Researcher: Which surface does the binder cover? The target is a putative DNAJ homolog subfamily C member 24 from Babesia.

Target sequence: MDPSVLRDLVKAATVLKLNNKPSIDRQDVRRSYRQAVKEVHPDKSGGSADAFNEVKWAYVILERYFDHVHDSANAGRPQGHAFHQPLNRDDLLFSEGDGAYFHQCRCGDLVEIATVVIALGITSYTCETCSLVYTLKHD

Starting binder: QSLVAAFLDDAAREARGQSPRHRRIIERNVRIRRRAKGYDMRPARRLARNLEESDPELGQFYRRIIERRIRLARQ

Computed backbone of the complex, before any changes:
């Protein structure tokens, strides 16, 4: 997964207050969007156009992600490459303050694996420094 | 002061003498590791060992600091 796409997903999930859930499906996104719209709508006391636009942006980002997941599941699956590095969650560093696990890449940098992207079902992570790809193992 | 905290303080201070690429990597590692629960010297030694193949200069940076701090702790 492209790191810039992952950052957008993390921000979008935070805007919709989904960042503490262990699993996030499309229904969770839609329910949270409808609640957030009620709270920030420009026609409501305490609402603002900027907050409303941010909520809409977050919804679009997350719906696009789930559309992509659906389309990939329906497409023929190309054979995977064996050189993806497997990860075990038990071997990762965890930071509660960052809401993320960190994998120590072979290049010496850290690969951030936010708990919210795990909750979205993302298993493939790329080091931003050296482009090596890691796959989070199922437990 | 714990051994791992002393290692991280040394790494942060000495990162300023490193290339821009290595400085960014070191500083990010220090920031995250200071906040990570349960971090000790074992991951730090593993980092230095893993780098011997991929980035020997960065590996030597960490090894030098680790070895120095272990020696000081034995005094």
């Amino acid at each position: 997964m492209d790191p810039s796409v992952l950052r957008d997903l993390v921000k979008a999930a935070t805007v919709l207050k989904l960042n503490n859930k262990p699993s996030i499906d499309r229904q969770d996104v839609r329910r949270s969007y409808r609640q957030a719209v009620k709270e920030v709508h420009p026609d409501k006391s305490g609402g603002s156009a900027d907050a409303f636009n941010e909520v809409k942006w977050a919804y679009v980002i997350l719906e696009r992600y789930f559309d992509h997941v659906h389309d990939s599941a329906n497409a023929g699956r190309p054979q995977g490459h064996a050189f993806h590095q497997p990860l075990n969650r038990d071997d990762l560093l965890f930071s509660e303050g960052d809401g993320a696990y960190f994998h120590q890449c072979r290049c010496g940098d850290l690969v951030e694996i936010a708990t919210v992207v795990i909750a979205l079902g993302i298993t493939s992570y790329t080091c931003e420094t050296c482009s090596l790809v890691y796959t989070l193992k199922h437990d | 002061q714990s051994l791992v905290a002393a290692f991280l303080d040394d790494a942060a201070r000495e990162a300023r003498g490193q290339s821009p690429r290595h400085r960014r990597i070191i500083e990010r590692n220090v920031r995250i590791r200071r906040r990570a629960k349960g971090y000790d010297m074992r991951p730090a030694r593993r980092l230095a060992r893993n780098l011997e193949e991929s980035d020997p200069e960065l590996g030597q940076f960490y090894r030098r600091i680790i070895e120095r701090r272990i020696r000081l702790a034995r005094q």

Modeller: It covers a patch of strands and connecting loops. The target offers hydrophobic side chains at L93, F102 and L110, acidic ones at D98 and D109, and accessible backbone around G108. The binder meets these with its second and third helices and the loop between them. Every structure and outcome here is a computational prediction, not a measurement.

Researcher: With the starting binder as the template, what does I32S do?

Modeller: I32S is predicted to be harmful. I32, on the binder's second helix, rests against the target's F102 and L110. Serine is small and polar, so it probably leaves that hydrophobic pair poorly covered. The variant has no reliable placement on the target, so its contacts are unknown.

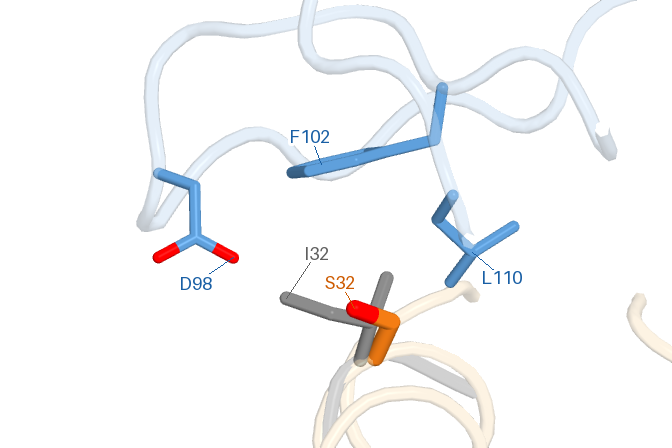
I32S laid onto the template's pose near target D98, F102 and L110, with the old side chain gray, the new one orange and target residues blue. Here and below, any dashes link polar atoms that lie close in one sampled model; the text counts only contacts that most of the models share.

Researcher: What about L51Y, on the third helix?

Modeller: This variant ranks lower. The binder's L51 lies against the target's G108, which has no side chain and so lets a partner come close to the backbone. A tyrosine ring may be too bulky there, although the prediction settles on no dependable arrangement to confirm that.

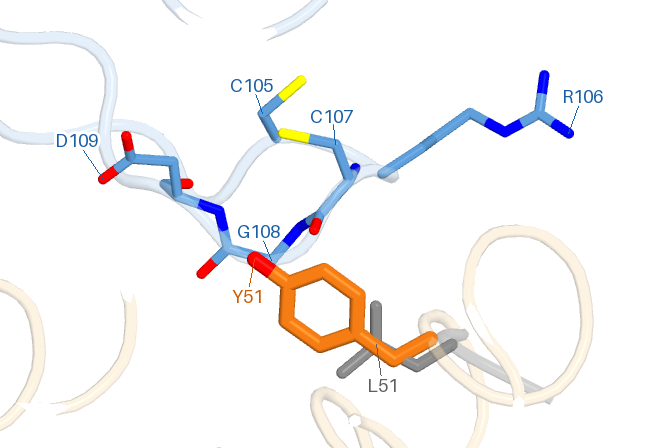
L51Y laid onto the template's pose beside the target stretch from C105 to D109.

Researcher: And L47F, a turn earlier on that helix?

Modeller: L47F is predicted to be tolerated, ranking about level with the template. Phenylalanine touches the target's Q104 and G108 just as leucine does, and the binder's A36 and Y39 pick up contact with the target's L93. There seems to be room for a ring but no clear reward, so leucine stays.

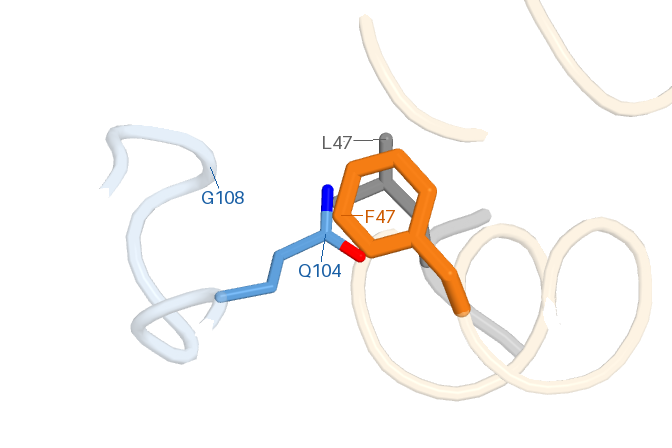
L47F with target Q104 and G108.

Researcher: How does P43K fare?

Modeller: It is a better predicted binder. The proline, in the third helix, only grazes the target's Q104, whereas lysine reaches the target's L93, plausibly using the hydrocarbon part of its side chain. The binder's Y39 also meets L93 as R33 leaves it, and its N29 trades a hydrogen bond to the target's G108 backbone for one to D109. Either the new reach or the removal of a rigid proline could contribute. P43K joins the template.

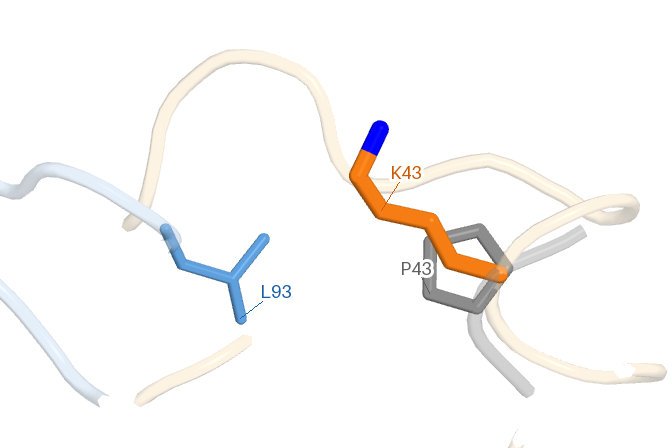
P43K with target L93.

Researcher: What happens with A36I, in the loop after the second helix?

Modeller: A36I is predicted to be helpful. In the template, alanine touches only the target's L93, while isoleucine extends to F94 as well. The binder's S54 also settles against the target's R106, though K37 loses its backbone hydrogen bond to the target's F94. The larger hydrophobic side chain probably covers this strand well enough to outweigh that loss. The template now carries P43K+A36I.

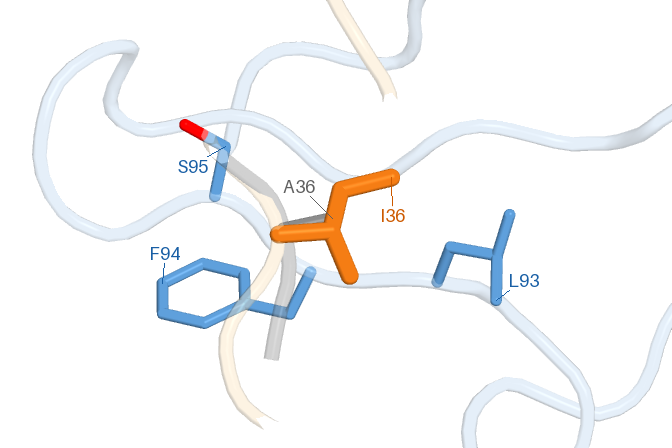
A36I with target L93, F94 and S95.

Researcher: What does L51F do on that template?

Modeller: It ranks much lower. Here the binder's L51 only brushes the target's Q104, R106, C107 and G108. Phenylalanine presses against C107, G108 and D109, and the binder's I25 loses its contact with D109. The ring may be crowding this loop at its neighbour's expense, so closer contact need not mean a better fit.

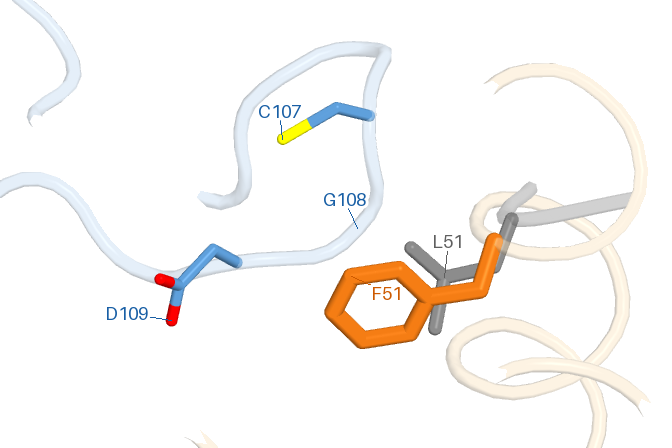
L51F near target C107, G108 and D109, with the old binder laid onto the new pose.

Researcher: How about R35M, on the second helix?

Modeller: R35M is predicted to be very damaging. The binder's R35 forms a salt bridge with the target's D98. Methionine is also long and flexible, but has no charge to pair with an aspartate. Losing that pairing is the likely cause, though the variant's position on the target is too uncertain to inspect.

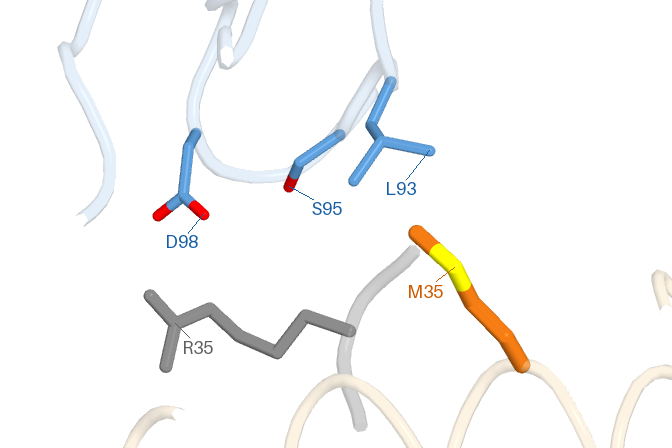
R35M laid onto the template's pose near target L93, S95 and D98.

Researcher: And R28P, on the same helix?

Modeller: That makes a far poorer predicted binder. R28 forms a salt bridge with the target's D109 and a hydrogen bond to the backbone of L110. Proline can supply neither, and it tends to distort a helix because its backbone nitrogen cannot donate a hydrogen bond. No trustworthy complex emerges, and the lost bonds cannot be separated from possible harm to the fold.

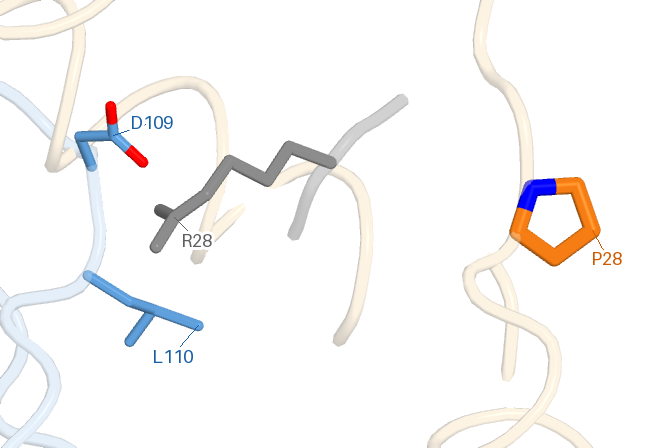
R28P laid onto the template's pose near target D109 and L110.

Researcher: What comes of I32W?

Modeller: The variant ranks far below the template. Tryptophan keeps isoleucine's contacts with the target's F102 and L110, but the binder's R28 loses its hydrogen bond to the L110 backbone. The binder's N29 gains a bond to that backbone, I36 reaches F102, and L47 makes a backbone hydrogen bond to the target's Q104. These gains do not compensate, which suggests that the large ring forces a less comfortable fit.

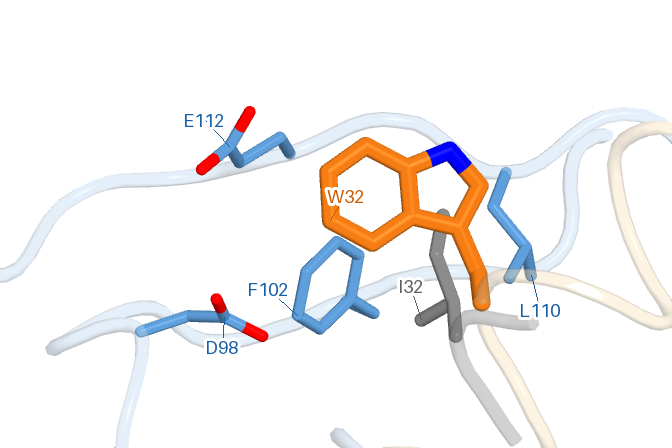
I32W with target D98, F102, L110 and E112.

Researcher: Where does K43R land?

Modeller: K43R is predicted to be strongly harmful. Arginine keeps the positive charge and lies against the target's L93 as lysine does, with no contacts changing elsewhere. The contacts do not explain the drop, but it shows that these two basic residues are not always interchangeable.

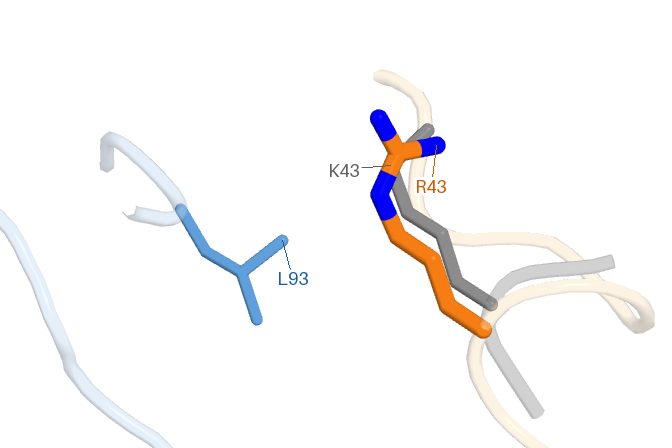
K43R with target L93.

Researcher: What does L51Y do now that the template has P43K+A36I?

Modeller: It is a much poorer predicted binder. Where leucine makes only light contact, tyrosine leans on the target's C107 and G108 and forms hydrogen bonds to the backbone of G108 and D109. The binder shifts: its S54 moves from resting against the target's R106 to touching and hydrogen bonding with C107, and its I25 loses D109. As with phenylalanine, the ring seems too large for this spot, whatever bonds it adds.

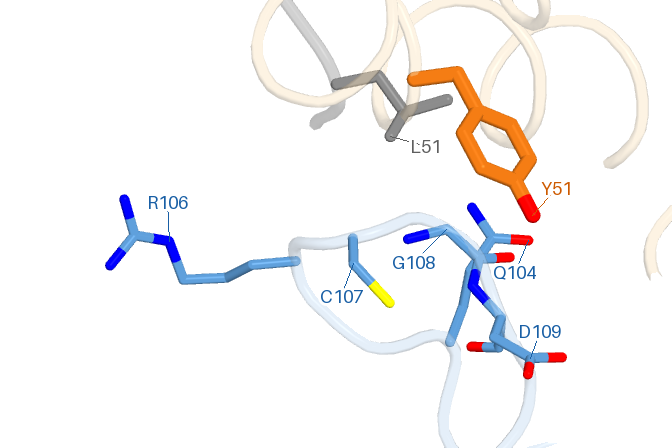
L51Y with target Q104 and the stretch from R106 to D109.

Researcher: And I32F?

Modeller: I32F ranks much lower. Phenylalanine touches the target's L93 in addition to isoleucine's partners, F102 and L110. However, the binder changes position, and both its I36 and K43 come away from L93. Together with the tryptophan result, this suggests that an aromatic ring here disturbs the fit around it.

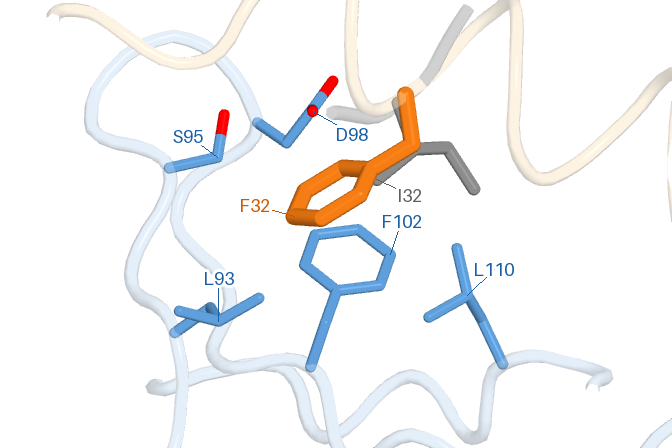
I32F with target L93, S95, D98, F102 and L110.

Researcher: What is the effect of Y39S, in the binder's loop?

Modeller: It is predicted to be harmless, with little change in rank. Y39 only skims the target's L93, and serine makes no consistent contact with the target. The binder's L47 gains a backbone hydrogen bond to the target's Q104, while R33 loses its hydrogen bond to that residue. The tyrosine appears to contribute little, and the template is unchanged.

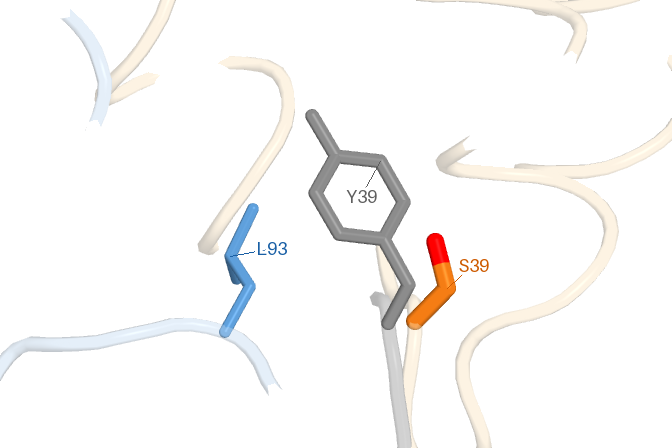
Y39S with target L93.

Researcher: How does L47V compare?

Modeller: L47V is a poorer predicted binder. Valine still touches the target's Q104, as leucine does, so the contacts give no clear reason. It is shorter and less suited to a helix than leucine or the tolerated phenylalanine, and either property could matter.

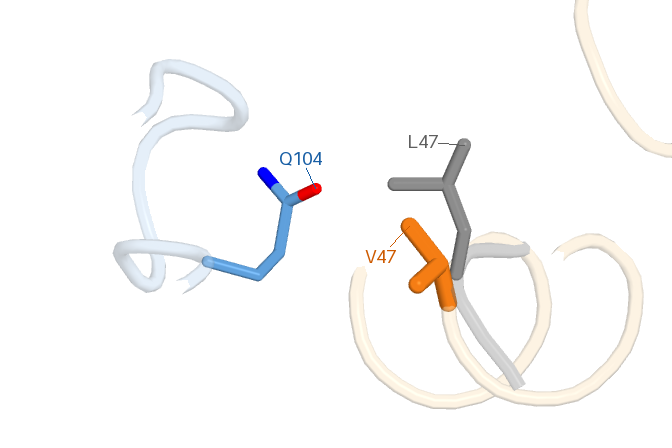
L47V with target Q104.

Researcher: And I32V?

Modeller: That edit is predicted to be tolerated, ranking about the same as the template. Valine preserves the contacts with the target's F102 and L110. It is branched and hydrophobic like isoleucine, which seems to be what this site needs, given the results for serine and the rings. With no clear gain, isoleucine stays.

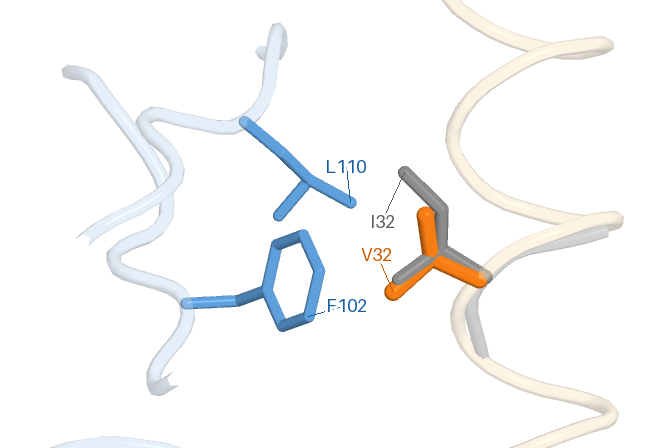
I32V with target F102 and L110.

Researcher: What does R33F do, on the second helix?

Modeller: R33F is predicted to be advantageous. In the template, arginine forms a hydrogen bond to the target's Q104 and touches L110. Phenylalanine gives up that bond and spans L93 and L110, a hydrophobic surface that probably suits a ring better than a charged group. The binder's R35 gains a backbone hydrogen bond to the target's S95, I36 reaches F102, and K37 recovers its backbone bond with F94, although K43 leaves L93. R33F enters the template.

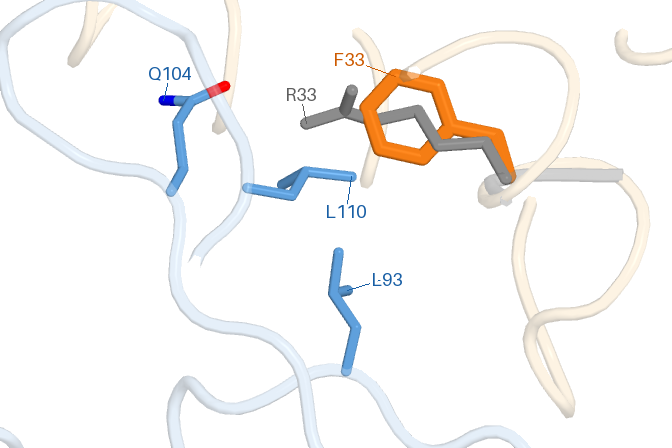
R33F with target L93, Q104 and L110.

Researcher: Which design is best overall?

Modeller: The one carrying R33F+A36I+P43K. It ranks far above the starting binder, and its interface is predicted with confidence.

Final binder: QSLVAAFLDDAAREARGQSPRHRRIIERNVRIFRRIKGYDMRKARRLARNLEESDPELGQFYRRIIERRIRLARQ

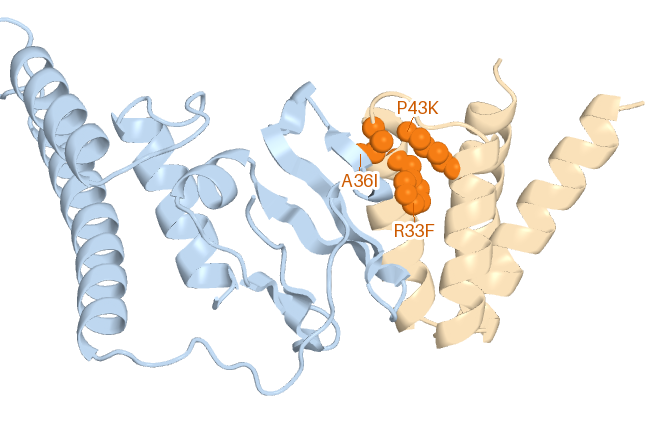
The whole final complex, with the target pale blue, the binder pale orange and the side chains that differ from the start as orange spheres.

Researcher: So what does this target want from a binder?

Modeller: The predictions favor hydrophobic cover over the target's L93, F102 and L110, sized to each position. On the binder, that means isoleucine or valine at 32, phenylalanine at 33, and isoleucine at 36, which also lies along the target's F94 and S95. They favor keeping the flanking arginines, with R28 paired to the target's D109 and R35 to D98. The binder's N29, K37 and S54 add hydrogen bonds to the target's backbone and I25 sits against G108 and D109, though no variant tests these positions.

On the third helix, the predictions favor leucine or phenylalanine at 47, near the target's Q104, and leucine at 51, against G108. Lysine is preferred at 43, although its contact with L93 does not persist in the final design, while Y39 appears dispensable. The edits to avoid are aromatic rings at 32 or 51, serine at 32, proline at 28, loss of the charge at 35, arginine at 43 and valine at 47.